Biochemist: The target is the polyisoprenoid-binding protein YceI, from Pseudomonadota: MRRAALLTGLVALLAACQSPAPRVAAPAQTVATPDLEALYARRRAQGHTVYRVDPAASDVRIYVFRGGRAAPLGHNHVLSAPDFDGYVSLDGEAATSAHFDLRFAFDALTIDDPALREATGGSFAGPRSESDIAGTRRNMLGERVLDAANAPALHLHALRVEGDWPVLVARIAVDWRGRRHEDDVLLQVDRDDEGLRARGELVLRQTDLGITPLSILGGLVAVQDPVGVRFDLRAQKWRNEP

The starting minibinder is: MSRKIIKEIFEAFLKEAKGNPALARILERRLEFANDEEMSEFYAEHFMSEEVLETLFEAFLRFLRQRRRRR

Backbone model:
Amino acid sequence: MRRAALLTGLVALLAACQSPAPRVAAPAQTVATPDLEALYARRRAQGHTVYRVDPAASDVRIYVFRGGRAAPLGHNHVLSAPDFDGYVSLDGEAATSAHFDLRFAFDALTIDDPALREATGGSFAGPRSESDIAGTRRNMLGERVLDAANAPALHLHALRVEGDWPVLVARIAVDWRGRRHEDDVLLQVDRDDEGLRARGELVLRQTDLGITPLSILGGLVAVQDPVGVRFDLRAQKWRNEP
Amino acid sequence: MSRKIIKEIFEAFLKEAKGNPALARILERRLEFANDEEMSEFYAEHFMSEEVLETLFEAFLRFLRQRRRRR
Repeated sequence: MRRAALLTGLVALLAACQSPAPRVAAPAQTVATPDLEALYARRRAQGHTVYRVDPAASDVRIYVFRGGRAAPLGHNHVLSAPDFDGYVSLDGEAATSAHFDLRFAFDALTIDDPALREATGGSFAGPRSESDIAGTRRNMLGERVLDAANAPALHLHALRVEGDWPVLVARIAVDWRGRRHEDDVLLQVDRDDEGLRARGELVLRQTDLGITPLSILGGLVAVQDPVGVRFDLRAQKWRNEP
Repeated sequence: MSRKIIKEIFEAFLKEAKGNPALARILERRLEFANDEEMSEFYAEHFMSEEVLETLFEAFLRFLRQRRRRR
């Protein structure tokens, strides 16, 4: 401990010399996210059944975990997405005809809403000051993590859907910062005359998305690479009126 | 339910998911949560309710049956 400052500095230098996990180079160009409303209005005009996700009736939660040798000194975080765009279309009755697109703006995410912290409980519970929450938000949106100033939104869409109602597996693409990450998600989807409800959970690695999880003091206080996502999305048949 | 039992359940399902890359990825990601005590306790409380577990098992069985029959 007497040499903690020197050891910390030396460890940082040695860590800089270590080969980090390979970063996938950005693709040659960034694919612009399509106008989702126009895309799905076209699908509706072509006779497909189209649903629009209602964020106010939906629940998207993201759980971020503290890590490192001194993890108890760090904080867990719960985020939510109270505002986003989402559409689903079906070309028939088979689940394999399903298409969906979601777009999330990072500056629309909430971080550590007191009610959500209390509802999550355990190591997530407890108040956080507005200043602490603002600091966490600044770090999350900053250049080291999401770099939202340069890449403000994430586009998630189905590449294919397998299975039979109500239990499906979707191969998804997550497009962000000019690169694509593909993953698989298990869905429970219920439909009725008014709409559909898609529920499930997903575990994503920040490093798979090109994010370096936050780490300070040589890794003594850090953020774990896996994040948990739980979702309960409700969508209604999208009406014909202009 | 203990972390070890949850891990054993998912490891058993992963062994049976051999040859189905989508199910294997889904199961492997859940096991990452089981490797940390705080994360596994969270996962058990919030993601492994009886309803969620039943849905996961049903998906597993459906995709195993589909793969065996179709190709």

Structural biologist: All structures and binding effects here are predicted from computer-modelled interfaces, not measured.

Biochemist: Can you tell me whether R25K+R30E improves this binder's affinity?

Structural biologist: No, predicted affinity drops sharply. In the baseline, binder R25 forms a salt bridge with target D184, and R30 with target E201. The variant cannot be placed reliably, so its contacts are unknown, but glutamate facing glutamate would plausibly repel. A third swap in this variant, T55F, removes the hydroxyl that could bond to target Q188.

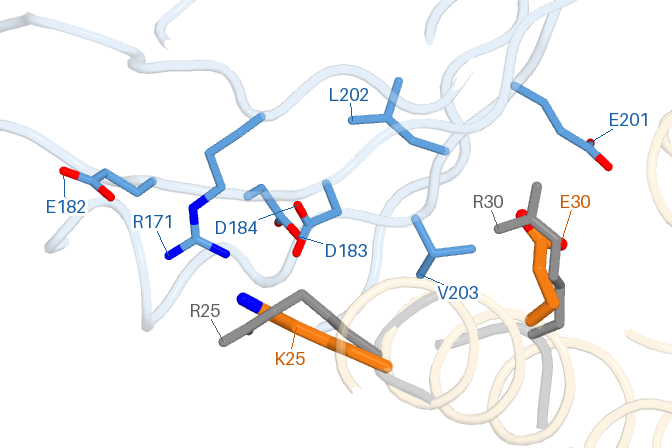
R25K and R30E near target D184 and E201, with old side chains gray, new ones orange and target residues blue. Each close-up shows one of several predicted models, with close polar atoms joined by dashes; only those that persist from model to model count as bonds in the text.

Biochemist: Judge R29V+M39A: does binding drop?

Structural biologist: Yes, it is predicted to drop. Binder R29 pairs with the target's acidic D183 and D208, whereas valine keeps only the contact with V203. Shortening binder M39 to alanine retains target F65 but gives up Q224 and P226. Either loss could contribute.

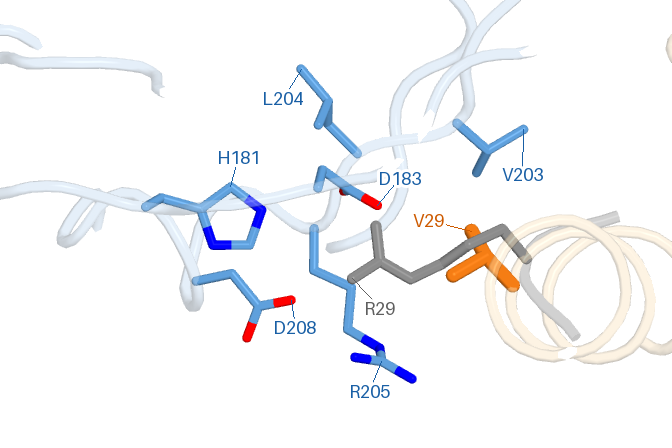
R29V beside target D183, V203 and D208.

Biochemist: What consequence does R25D+R30E+F42Y have?

Structural biologist: Predicted binding becomes much weaker. With no dependable model, I can only infer that acids are unwelcome opposite target D184 and E201. Tyrosine also adds a hydroxyl where binder F42 nestles among the target's aromatic Y63, F65 and F124.

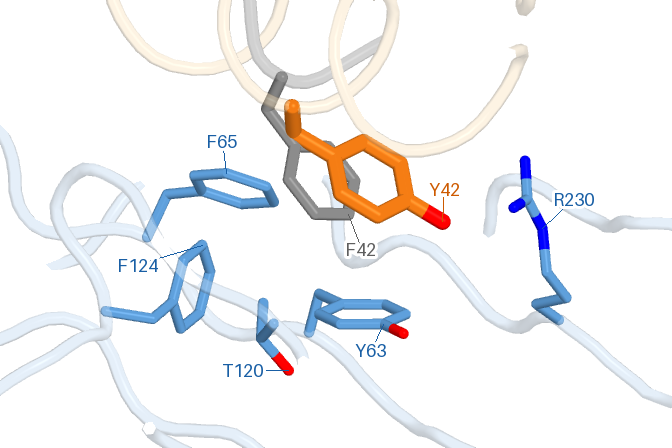
F42Y among target Y63, F65 and F124.

Biochemist: Does R29Y+F42I+T55F leave affinity intact?

Structural biologist: No, computed affinity drops. Binder Y29 lies against target V203 and R205 but cannot form arginine's salt bridges. I42 reaches only F65 of the target's aromatic cluster, and F55 touches target Q188 without threonine's hydrogen bond. The cost may be shared.

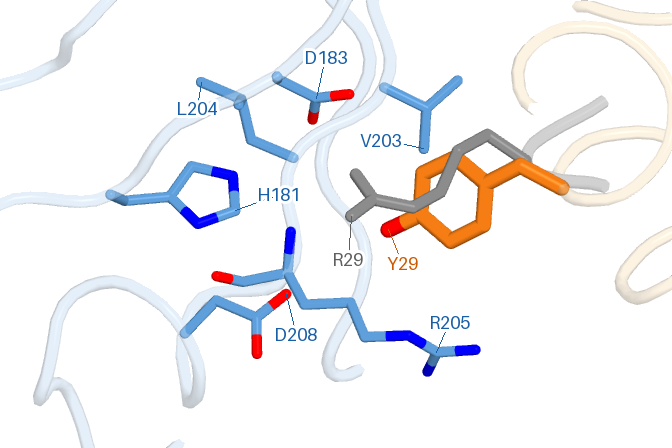
R29Y near target D183, V203, R205 and D208.

Biochemist: Should D36N+F47Y be considered a gain-of-binding variant?

Structural biologist: No, the prediction is about neutral, so the baseline stays. Binder N36 preserves the hydrogen bond to target Q224, suggesting that charge is dispensable there. Y47 keeps target E201 and R230 but loses phenylalanine's contacts with Y63, G228 and V229, at little apparent cost.

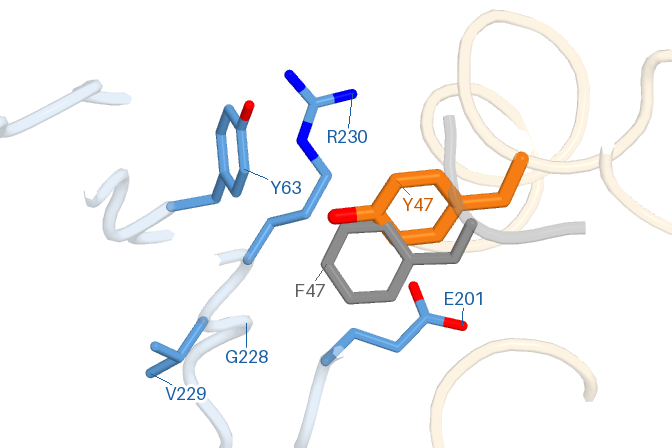
F47Y near target Y63, E201 and R230.

Biochemist: How does R29A+R30V change affinity?

Structural biologist: The prediction is that it lowers it. Binder A29 still touches target V203, but the salt bridges to D183 and D208 disappear. V30 loses both the salt bridge and the backbone hydrogen bond to target E201. Short, nonpolar side chains seem poor substitutes along this acidic stretch.

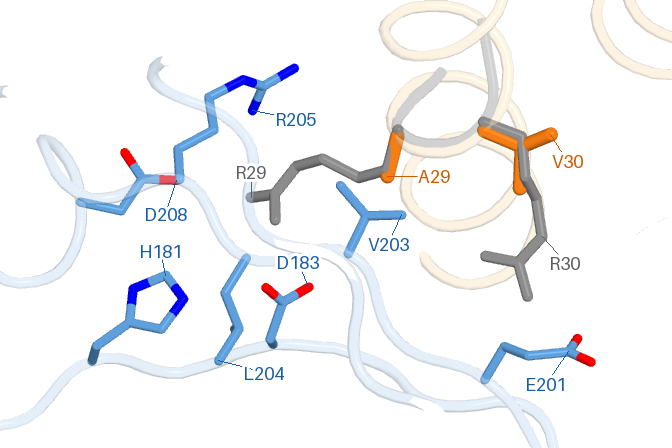
R29A and R30V opposite target D183, E201, V203 and D208.

Biochemist: Would you say R25H+F42M improves affinity?

Structural biologist: No, predicted affinity is about steady, and neither swap is kept. Binder H25 trades the salt bridge with target D184 for a hydrogen bond to D183. Flexible M42 still reaches target Y63, F65 and F124, so filling that space may matter more than having a ring.

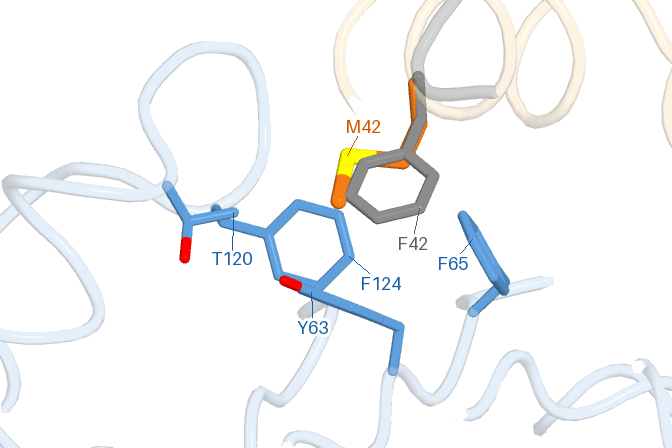
F42M among target Y63, F65 and F124.

Biochemist: Judge R29M+R30Y+F33L: does binding fall?

Structural biologist: Yes, it falls in the prediction. Binder M29 and Y30 still touch the target, but without the arginines' salt bridges. Binder F33 spans target F65, V203 and P226, while the smaller leucine reaches only V203. Hydrophobic contact apparently cannot make up for these losses.

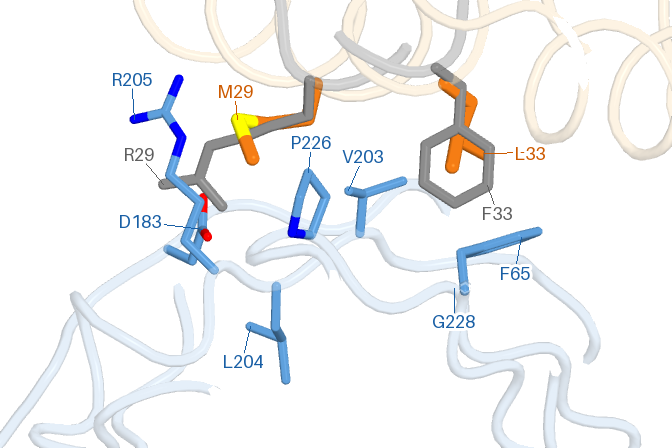
R29M and F33L near target F65, D183, V203 and P226.

Biochemist: What does F33Y+M39A+R69A do to binding?

Structural biologist: Predicted binding becomes stronger, and this is the new baseline. Binder Y33 stays against target P226 and adds a hydrogen bond to its backbone. A39 keeps only target F65, but the binder's unchanged Y43 now meets F65 and bonds to the backbone of G228, perhaps using room that methionine vacates. Binder position 69 has no lasting contact either way. M39A also appears in an earlier losing variant, so I cannot credit it alone.

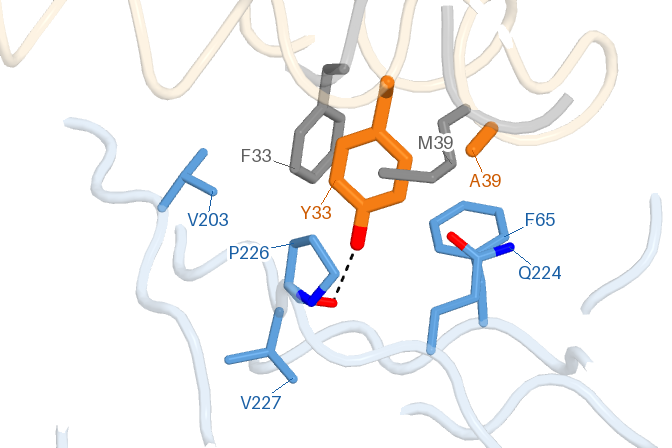
F33Y and M39A near target F65, Q224 and P226, with the old binder laid onto the new pose.

Biochemist: Does I26H+F60L+R71E preserve affinity?

Structural biologist: No, predicted affinity drops steeply. Binder I26, in the second helix, rests on the target strand from D184 to L186. Histidine bonds to the D184 backbone but loses V185, and the binder shifts, separating its Y43 from target G228. A polar ring may suit this greasy patch poorly. Binder L60 only grazes target L186, and position 71 stays out of contact.

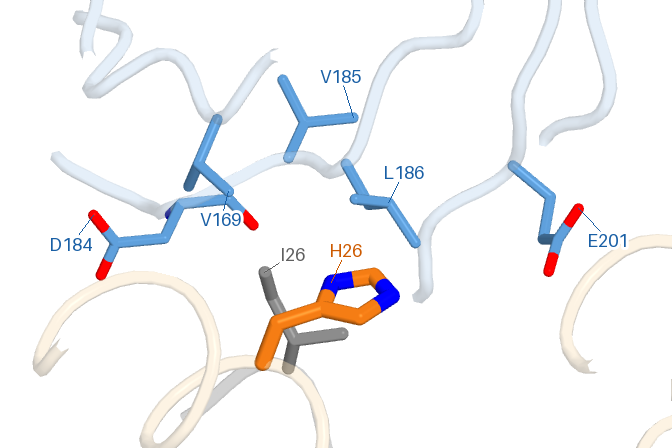
I26H beside target D184, V185 and L186.

Biochemist: Is R25K+R30Y a gain-of-binding variant?

Structural biologist: No, it shows a large predicted loss. Binder K25 switches its salt bridge from target D184 to D183, while Y30 merely brushes target E201, which arginine holds by both side chain and backbone. The binder moves, and its Y43 again leaves target G228. I suspect the lost grip on E201, though the swaps are not separated.

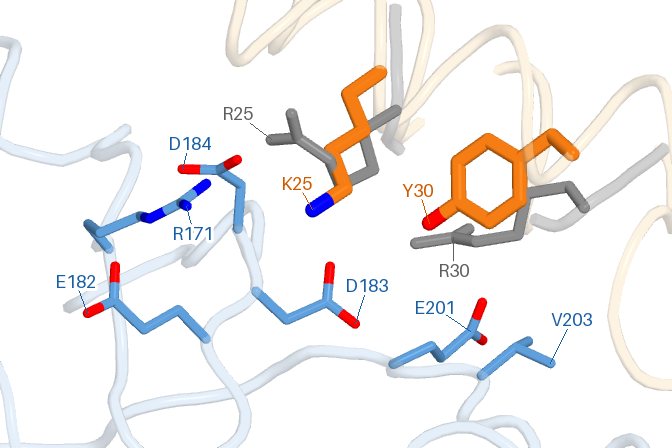
R25K and R30Y near target D183, D184 and E201.

Biochemist: How does E45K+R71E affect affinity?

Structural biologist: It is expected to lower it. Neither binder position holds a lasting contact before or after, so direct contacts don't explain this. Elsewhere, binder E38 loses its hydrogen bond to target N76, and binder Y43 parts from target G228.

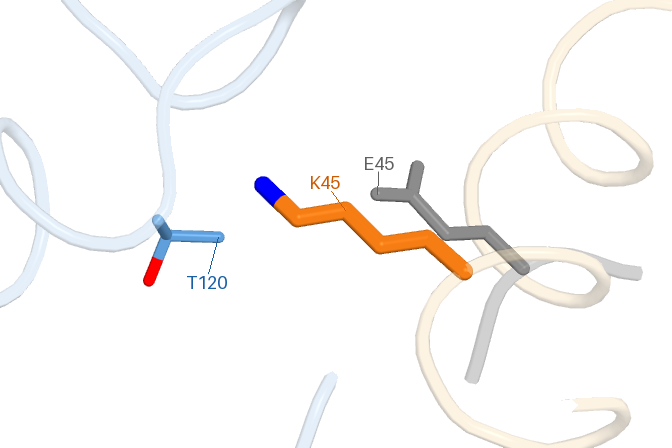
E45K with target T120.

Biochemist: Tell me whether E16D+R25P improves affinity.

Structural biologist: No, computed affinity plunges. Binder E16 has no stable target partner, but R25 pairs with target D184. Proline removes that charge and may distort the second helix, since it lacks a backbone NH. No trustworthy complex emerges to confirm this.

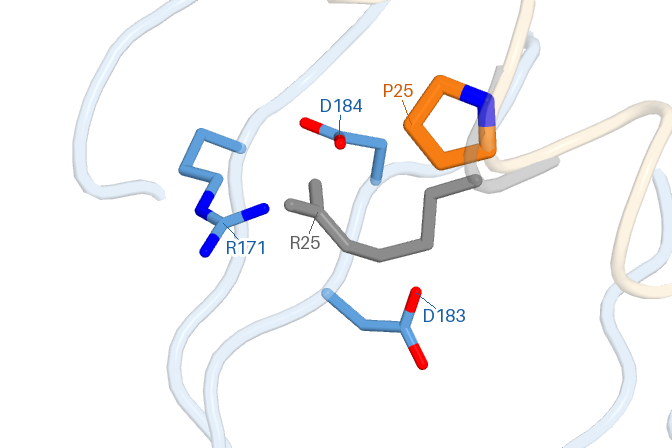
R25P near target R171, D183 and D184.

Biochemist: Judge L56R+E58Q: does binding drop?

Structural biologist: No, predicted binding climbs, and both swaps join the baseline. In the fourth helix, binder R56 keeps leucine's contact with target L186, extends to R199 and forms a salt bridge with E201. Arginine's long stem and charged tip seem suited to this mixed surface. Binder Q58 lets go of target V167, so its contribution is unclear.

The binder also resettles: its N20 bonds to target E162, F57 meets L186, and A59 meets V167. Binder R30 gives up its salt bridge to E201 but keeps the backbone bond.

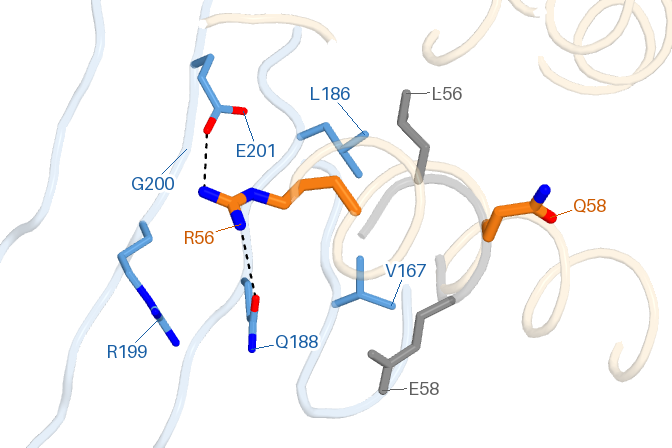
L56R and E58Q near target V167, L186, R199 and E201, with the old binder laid onto the new pose.

Biochemist: What consequence does R29V+R30Y+F63L have?

Structural biologist: Predicted binding becomes far weaker. The swaps remove the binder arginines holding target D183, D208 and the E201 backbone, plus the binder ring lying against target G163 and D164. The variant's placement is too uncertain to apportion blame.

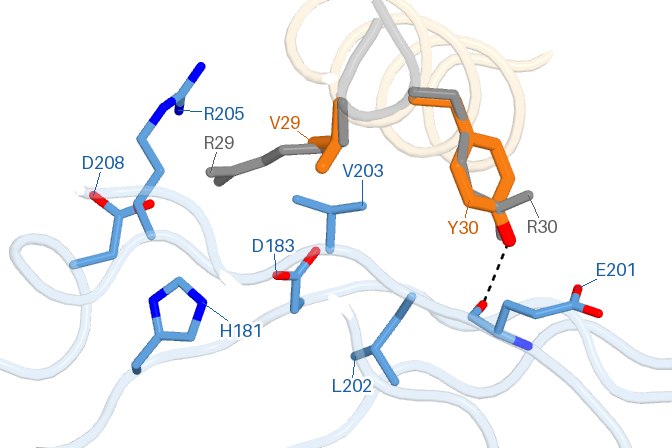
R29V and R30Y near target D183, E201 and D208.

Biochemist: Does I26H+F47Y+F63L leave affinity intact?

Structural biologist: No, predicted affinity falls heavily, and there is no reliable structure to inspect. Baseline I26 covers target V169, V185 and L186, while binder F47 sits among target Y63, V203 and V229. F47Y is tolerated in an earlier variant and I26H features in another large loss, so I suspect histidine, without clearing the others.

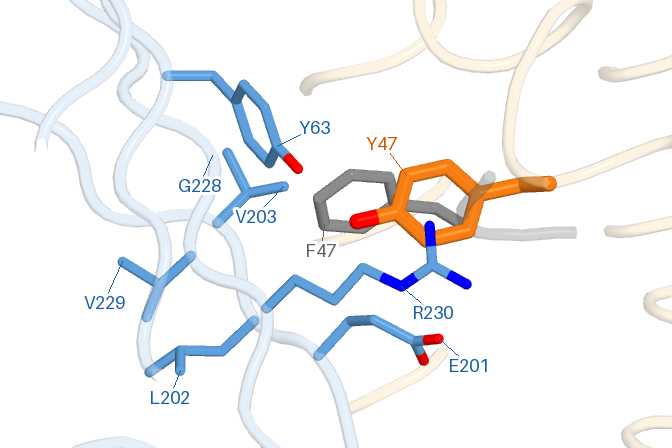
F47Y among target Y63, V203, V229 and R230.

Biochemist: Should R29V+F42V count as a gain of binding?

Structural biologist: No, it is predicted to lose a great deal. Valine cannot supply binder R29's charge, and is probably too short to span target Y63, F65, T120 and F124 as binder F42 does. That is inference, since the variant finds no convincing position.

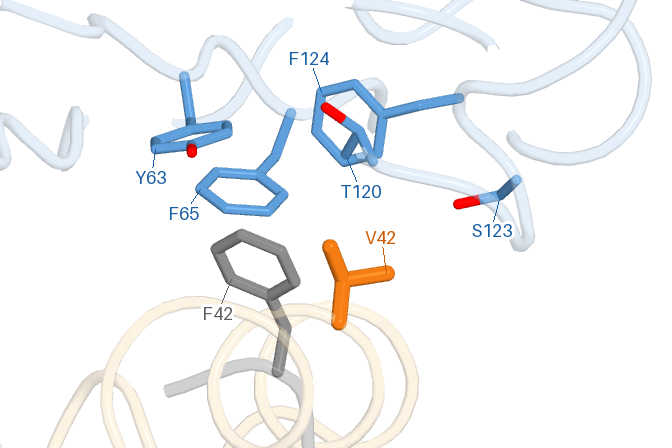
F42V near target Y63, F65, T120 and F124.

Biochemist: How does S2T+R29V change affinity?

Structural biologist: It lowers predicted affinity greatly, again without a credible complex. Binder S2 has no regular target contact and threonine is a mild change, so this points most directly to R29's salt bridges with target D183 and D208.

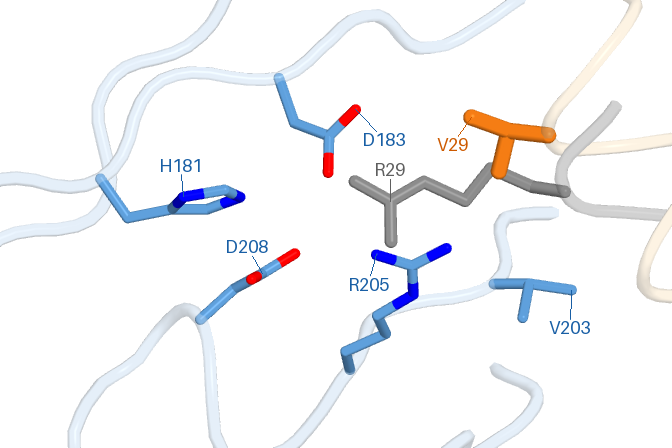
R29V near target D183, V203 and D208, with the variant laid onto the earlier design's pose.

Biochemist: Which design comes out best?

Structural biologist: The one carrying F33Y+M39A+R69A and L56R+E58Q, predicted to bind far better than the start, with a confidently modelled interface: MSRKIIKEIFEAFLKEAKGNPALARILERRLEYANDEEASEFYAEHFMSEEVLETRFQAFLRFLRQRRARR

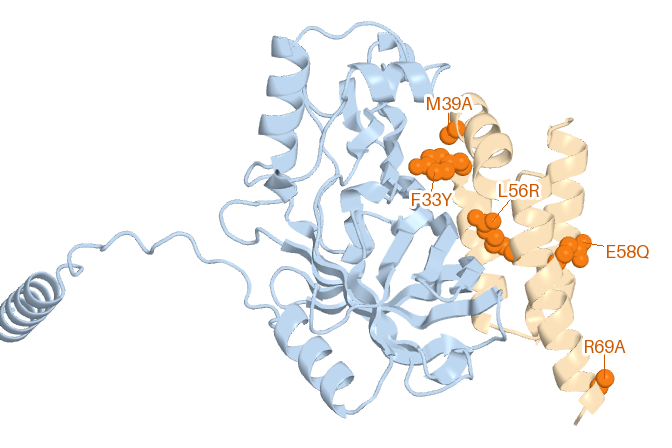
The whole final complex, with the target pale blue, the binder pale orange and side chains that differ from the start as orange spheres.

Biochemist: What does this target want from a binder?

Structural biologist: The predictions favor arginines facing its acidic residues: binder R29 at target D183 and D208, R30 at the E201 backbone, and R56 at the E201 side chain. Every variant replacing R29 or R30 fares worse, though always alongside other swaps. Binder position 25 seems more flexible, accepting histidine in one combination.

They also favor hydrophobic coverage: binder I26 over target V169 and L186, phenylalanine or methionine at 42 among target Y63, F65 and F124, and an aromatic ring at 47. Binder tyrosines 33 and 43, with a small residue at 39, add hydrogen bonds to the target backbone at P226 and G228.

On these predictions, avoid acids at binder positions 25 and 30, proline in the second helix, histidine at 26, short branched side chains at 42, and above all the loss of arginine at 29.